# Mutations at the interface between a minibinder and an ArsR family regulator

Target, an ArsR family transcriptional regulator from the Rhizobium/Agrobacterium group: MKSYTTHWSFDRLEASRVLGVLANPHRLLVLGLLIDEEWDVGRLAKKLKLSQSALSQHLRILRDAHLVSTRRDGQMVYYSSTSPEILHILELLNDDFMPVEERKAVAG

Starting minibinder, 70 residues: SLEERLAELEREVGEATKKFIVLLLMLIQMKASGESSPEEIERAQRKLERAARYLRYLLREWVKVEEEMQ

Here is the predicted structure of the unmutated complex.
């Protein structure tokens, strides 16, 4: 079992900037997908039902905040996230923090 | 309208995210400093847990409305 609470590297100025970056539902969902696997922009845009230009603006914001990384393969650019802070945040939003109604899984 | 509901949910997600992250950073600082009592840390943990539950709820509502607009 790993502790997810022990290694925050953000100083206060970075934390304020990261807060603004994370305070958007599209960017939170993008990060949730990018933690799991690499995605190209076209595939991500289809998944989120965004135009590629709108998604690219979100990805630029995330990249400038150092919350995502890119890898090029020919003409394709793939995004992923390896940020330990993002993983920690997403784990805290997991089942232990779900509304009680959500944790009582619907019994069929 | 669904567009008005979506815009309001986006605003609410933004505010809830700010609250959640602020509470998380405060709890991390409290634990790192060692200057907070166990009671203060427990209170901060409960606030964080409530904020996380609310943010998760709002995100799920936001997804439902986005899907309805499709």
């Amino acid at each position: 079992m790993k502790s997810y609470t022990t290694h925050w590297s953000f100083d206060r100025l970075e934390a304020s900037r990261v807060l603004g970056v994370l305070a958007n539902p599209h960017r939170l969902l993008v990060l949730g997908l990018l933690i799991d696997e690499e995605w190209d922009v076209g595939r991500l845009a289809k998944k989120l039902k965004l135009s590629q230009s709108a998604l690219s603006q979100h990805l630029r914001i995330l990249r400038d905040a150092h919350l995502v990384s890119t890898r090029r393969d020919g003409q394709m650019v793939y995004y992923s996230s390896t940020s330990p802070e993002i993983l920690h945040i997403l784990e805290l939003l997991n089942d232990d923090f779900m509304p009680v109604e959500e944790r009582k899984a619907v019994a069929g | 309208s669904l567009e008005e509901r979506l815009a309001e949910l986006e605003r609410e997600v933004g505010e809830a995210t700010k609250k959640f992250i602020v509470l998380l950073l405060m709890l991390i600082q409290m634990k790192a400093s060692g200057e907070s009592s166990p009671e203060e840390i427990e209170r901060a943990q409960r606030k964080l847990e409530r904020a996380a539950r609310y943010l998760r709820y709002l995100l799920r509502e936001w997804v439902k409305v986005e899907e309805e607009m499709q």

The site was largely helical and hydrophobic. The binder's first helix crossed the target from Pro25 past Ala23, Leu22 and Leu19 to Trp8, also touching Ile89, Leu92 and Leu93. Its second helix ran from target Phe97 and Leu93 to a patch formed by Pro25, His26, Leu28 and Leu29.

All structures and binding effects described here were computed, not measured. Each round mutated the best design so far, called the parent, and was compared with it.

## The His26 and Leu92 sides of the site

In round 1, the complex bearing Glu66→Met was predicted to be tighter than the parent's. The glutamate, late in the second helix, had only grazed target His26 and Leu48, whereas methionine packed against His26. An uncharged, flexible side chain probably lay more easily on that ring. Met66 was carried forward.

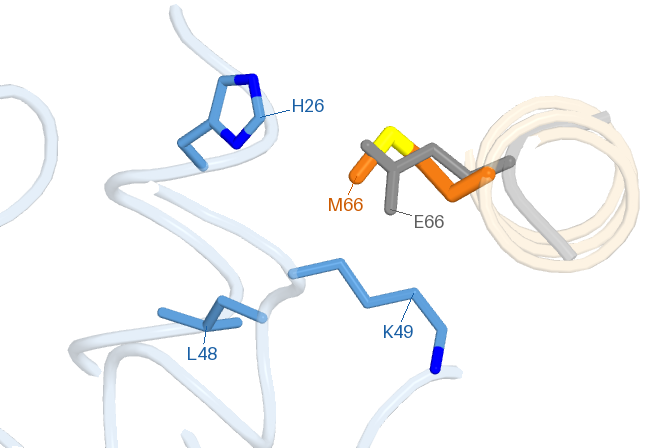
Glu66→Met near target His26, Leu48 and Lys49, with the old side chain in gray, the new one in orange and target residues in blue. Dashes in these pictures mark polar contacts in a single prediction; a bond that most other predictions lack is treated as absent in the text.

With Phe20→Tyr introduced in round 2, the design became a weaker predicted binder. Phe20, on the first helix, had rested on target Leu92 and Leu93, and the variant could not be placed reliably. The added hydroxyl may have been crowded, or left without a partner among the leucines. Phe20 stayed.

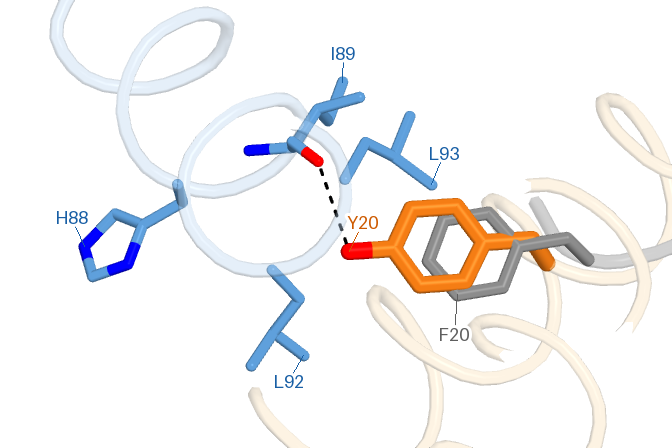
Phe20→Tyr beside target His88, Ile89, Leu92 and Leu93.

For round 3, which paired Trp62→Leu with Gln70→Leu, predicted binding fell sharply. Trp62 had covered target Pro25, His26 and Leu29, while the terminal Gln70 had touched target Lys49. No dependable pose emerged. Losing the broad ring was a plausible cause, though the mutations were not separated, and both were dropped.

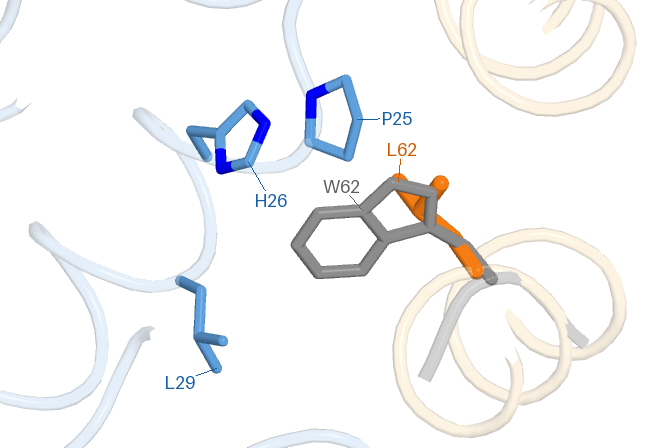
Trp62→Leu near target Pro25, His26 and Leu29, with the variant laid onto the earlier design's pose.

In round 4, the model indicated that Glu49→His and Trp62→Phe together strengthened the interface. Phenylalanine retained the contacts with target Pro25, His26 and Leu29, so a smaller ring apparently sufficed. His49 brushed target Phe97, where the parent's glutamate had made no lasting contact.

Elsewhere, binder Lys18, Ala32 and Val63 gained contacts with target Leu19, Tyr4 and Leu29, respectively, while binder Arg56 lost a hydrogen bond to the backbone of target Leu92. Neither mutation could be credited alone, and both entered the parent.

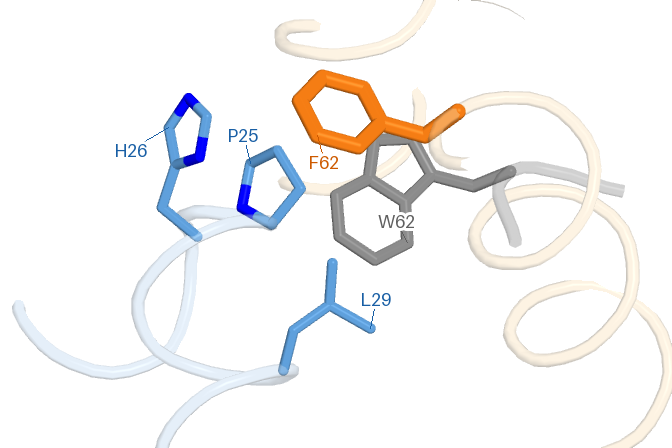
Trp62→Phe beside target Pro25, His26 and Leu29.

The complex bearing Phe62→Met, in round 5, was expected to be far looser than the parent's. Its pose was uncertain, whereas phenylalanine had sat on target Pro25, His26 and Leu29. Because methionine is also hydrophobic, this single mutation suggested that the patch needed a flat, rigid ring. Phe62 was retained.

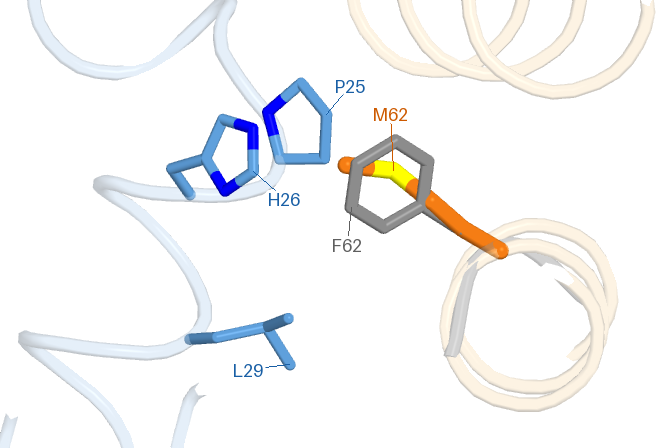
Phe62→Met near target Pro25, His26 and Leu29, with the variant laid onto the earlier design's pose.

## Along the second helix

Once Gln29→Leu and Leu55→Gln were introduced in round 6, predicted binding became much weaker. Leu29 reached target Trp8, which the glutamine had not steadily touched. Gln55 still lay against target Leu93, but now brought a polar amide to that nonpolar side chain, a possible cost. Binder Lys18, Ala32 and Leu59 also lost their respective contacts with target Leu19, Tyr4 and Leu28. The pair was discarded.

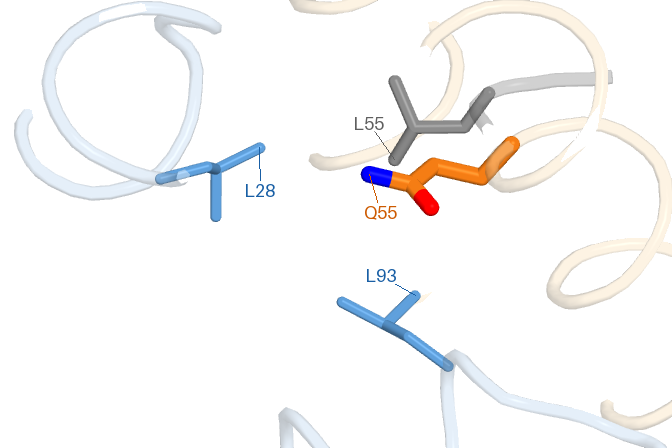
Leu55→Gln beside target Leu28 and Leu93.

For Arg53→Tyr, in round 7, computed binding was about the same as the parent's. Neither side chain held a consistent contact with the target, so the ring apparently found nothing to cover. The contact between binder Ala32 and target Tyr4 disappeared at no evident cost. The parent was kept.

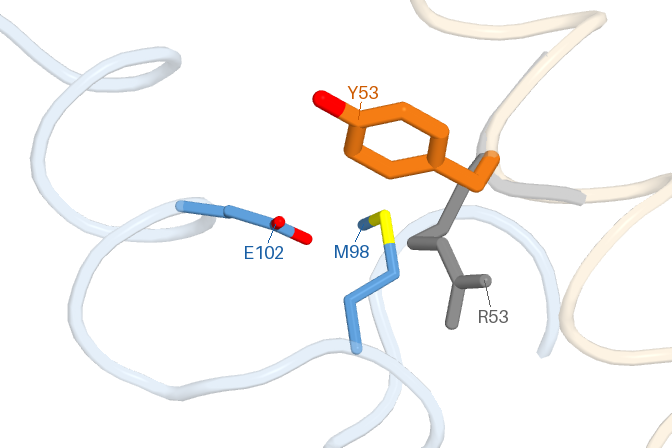
Arg53→Tyr near target Met98 and Glu102, with the old binder laid onto the new pose.

In round 8, Phe62→Lys greatly weakened the modelled interface. The ring's packing on target Pro25, His26 and Leu29 gave way to an unreliable pose. Lysine is flexible and charged, and its result agreed with the aromatic preference inferred from methionine and leucine. It was not adopted.

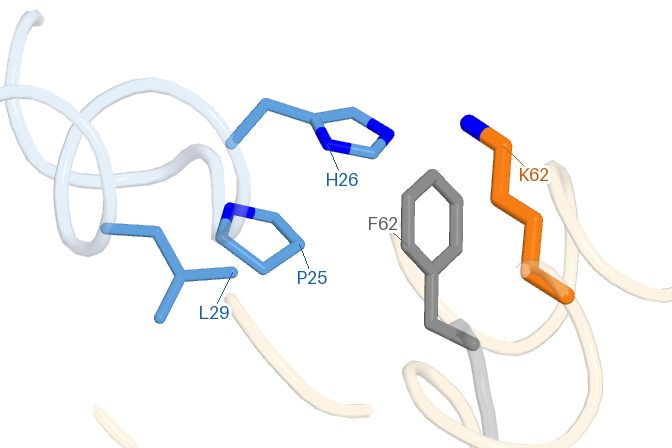
Phe62→Lys near target Pro25, His26 and Leu29.

## The first helix over Leu19, Leu22 and Ala23

Round 9 tested Thr17→Ile, and the resulting complex was predicted to be looser than the parent's. Threonine had packed on target Leu22 and Ala23; isoleucine kept both and also reached Asn24 and Leu28. The wider contact did not explain the decline, although the larger side chain may have crowded a close fit. Thr17 remained.

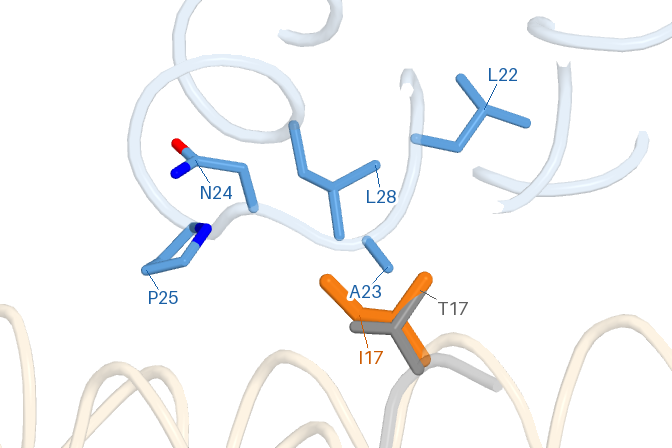
Thr17→Ile among target Leu22, Ala23, Asn24, Pro25 and Leu28.

With Glu10→Ala and Lys18→Leu in round 10, the design became a far weaker predicted binder. Glu10 had hydrogen-bonded to target Asn24 and packed on Pro25, while Lys18 had lain across target Leu19 and Ala23. The variant had no trustworthy pose. Alanine could not supply that side-chain hydrogen bond, but the lysine's replacement might also have mattered. Neither mutation was kept.

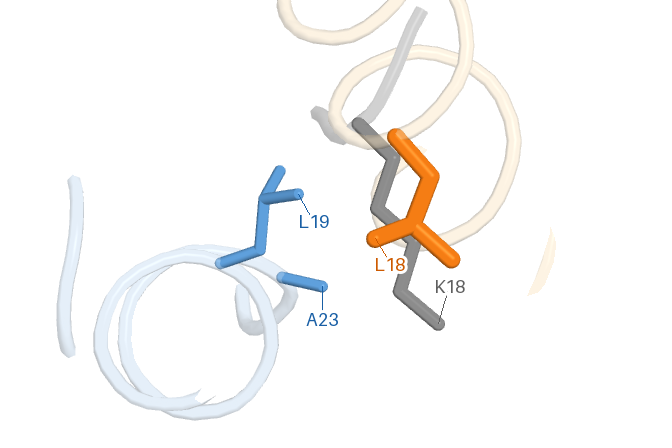
Lys18→Leu near target Leu19 and Ala23.

For Ile21→Leu with Val65→Thr, in round 11, predicted binding improved. Leu21 preserved the isoleucine's contacts with target Leu19 and Leu22 and added Ile89, which the parent had not reached. Position 65 stayed clear of the target before and after, and binder Lys18 and Ala32 lost contact with target Leu19 and Tyr4, respectively. Leucine's branching, farther from the backbone, may have suited this hydrophobic cluster, though it was not tested alone. Both mutations were carried forward.

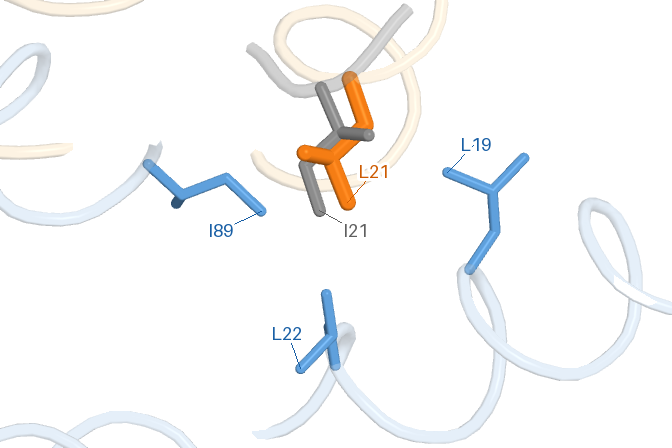
Ile21→Leu among target Leu19, Leu22 and Ile89.

According to the model, Phe20→Leu and Leu21→Ala in round 12 severely weakened the interface. Leu20 only skimmed target Ile89 and Leu93, where phenylalanine had packed on Leu92 and Leu93. Ala21 kept target Leu19 but lost Leu22 and Ile89. Binder Thr17, Leu24 and Ala52 gained contacts with target Leu28, Ile89 and Leu92, respectively, yet shrinking two adjacent side chains probably left the center underfilled. The parent was unchanged.

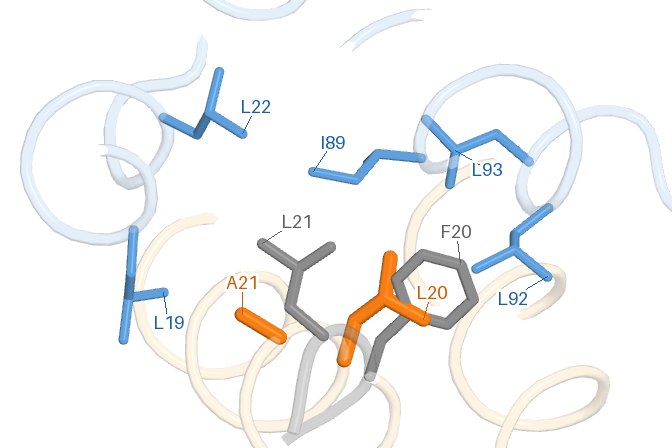
Leu21→Ala and Phe20→Leu near target Leu19, Leu22, Ile89, Leu92 and Leu93.

## Around Leu93 and at the periphery

In round 13, the complex bearing Gln29→Ser and Leu55→Val was expected to be tighter than the parent's. Valine packed on target Leu93 as leucine had, and neither residue at binder position 29 engaged the target steadily. The contacts therefore did not account for the gain, though they suggested that a smaller nonpolar side chain was enough at position 55. This variant became the parent.

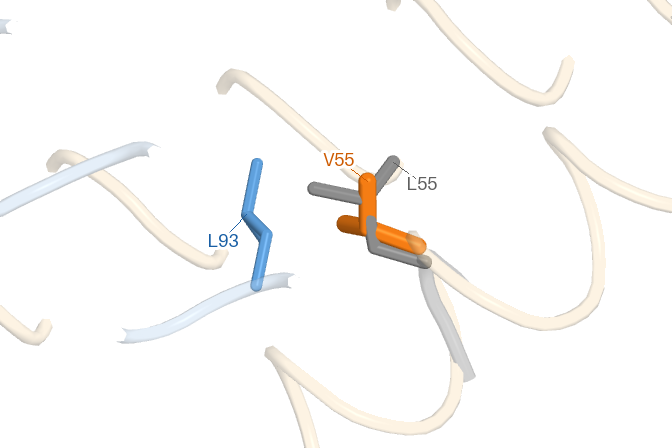
Leu55→Val beside target Leu93.

After Leu27→Phe and Ala52→Asn were introduced in round 14, computed binding was much weaker. Leu27 had grazed target Thr5, whereas Phe27 packed on target Tyr4. Ala52 had lightly touched target Leu92 and Leu93; asparagine hydrogen-bonded to the backbones of Leu93 and Asp95 and packed on Leu93 and Phe97. Binder Arg46 and Leu48 also reached target Pro99 and Phe97, respectively. These additions left the loss unexplained, although new hydrogen bonds need not repay the cost of stripping water from polar groups. Both mutations were dropped.

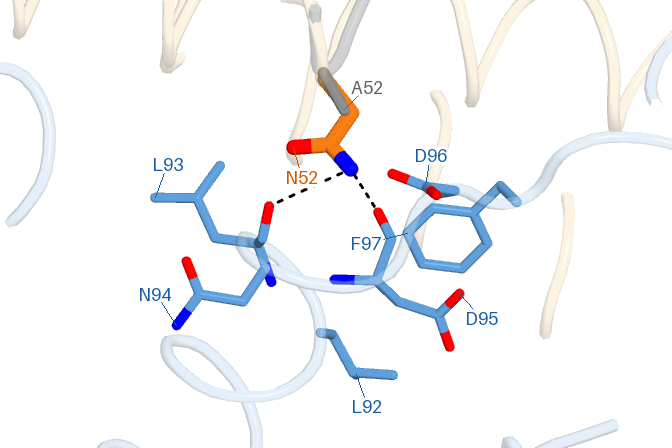
Ala52→Asn near target Leu92, Leu93, Asn94, Asp95, Asp96 and Phe97, with the old binder laid onto the new pose.

For Ala52→Glu with Val55→Ile, in round 15, predicted binding dropped steeply. The parent's alanine had sat close to target Leu92 and Leu93, and its valine against Leu93, but the variant could not be positioned with confidence. A bulkier, charged residue beside those leucines was the likelier problem, since position 55 had previously accommodated leucine. The pair was set aside.

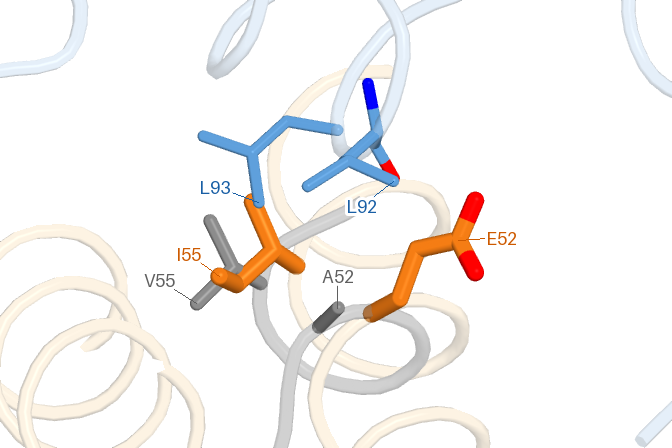
Ala52→Glu and Val55→Ile near target Leu92 and Leu93.

In round 16, Thr17→Val and Ala52→Leu greatly weakened the modelled interface. Val17 kept target Leu22 and Ala23 but lost the threonine's contact with Leu28. Leu52 packed more fully than alanine on target Leu92 and Leu93, and the pose shifted. Binder Leu24 lost target Leu92, and binder Arg56 lost its hydrogen bond to the backbone of target Leu93. Bulk at position 52 may have displaced the helices, though it was never tested alone. Neither mutation was retained.

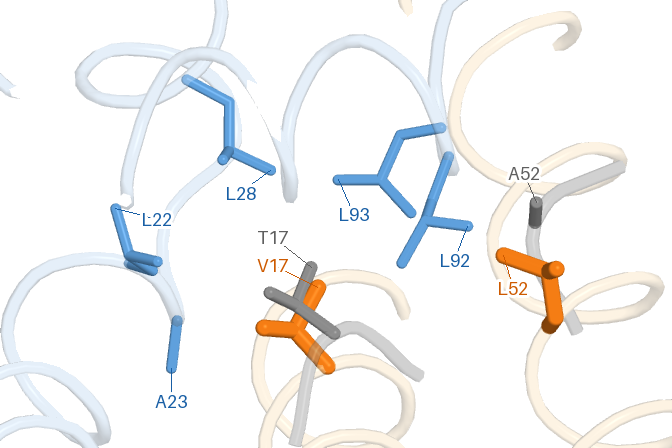
Thr17→Val and Ala52→Leu near target Leu22, Ala23, Leu28, Leu92 and Leu93.

The complex bearing Glu12→Gln, in round 17, was predicted to be about as tight as the parent's. Neither side chain at this first-helix position made a stable target contact, so removing the charge apparently mattered little. Glu12 stayed.

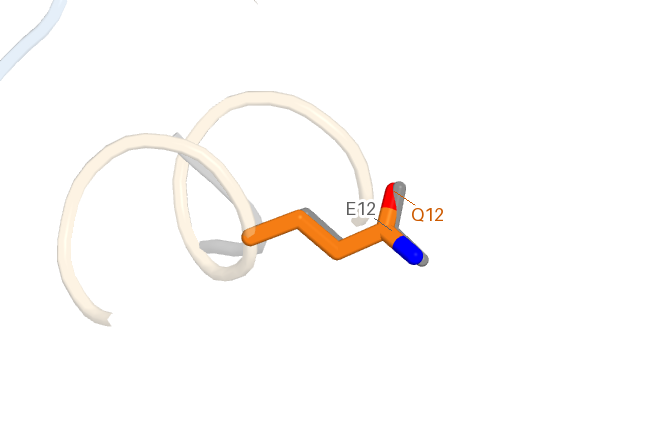
Glu12→Gln, with no target residue close enough to be drawn.

## What the target wants from a binder

The best design came from round 13 and carried Ile21→Leu, Gln29→Ser, Glu49→His, Leu55→Val, Trp62→Phe, Val65→Thr and Glu66→Met. It was predicted to bind far better than the starting design, with a confidently modelled interface.

Final sequence: SLEERLAELEREVGEATKKFLVLLLMLISMKASGESSPEEIERAQRKLHRAARYVRYLLREFVKTMEEMQ

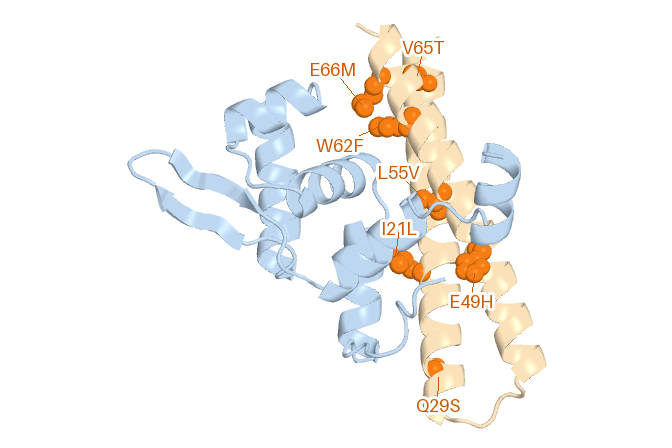
The whole final complex, with the target in pale blue, the binder in pale orange and side chains that differ from the start as orange spheres.

The predictions favored two aromatic anchors on the binder: Phe20 on target Leu92 and Leu93, and phenylalanine or tryptophan at position 62 on target Pro25, His26 and Leu29. The best design filled the target's Leu19–Leu22–Ile89 cluster with Leu21 and placed a compact, nonpolar Val55 on target Leu93. Binder Leu24, Leu25, Ile28, Leu59 and Val63 supplied further packing, while Glu10 and Arg56 hydrogen-bonded to target Asn24 and the Leu93 backbone, respectively. Threonine was preferred at binder position 17, and methionine over glutamate at 66.

The predictions disfavored a nonaromatic residue at binder position 62, tyrosine at 20 and isoleucine at 17. Evidence from paired mutations alone also argued against shrinking 20 and 21, removing Glu10, making 55 polar or enlarging Ala52. The mutations at positions 12 and 53 made little difference. Overall, the predictions favored a close fit to the hydrophobic surface, and extra contacts were no guarantee of improvement.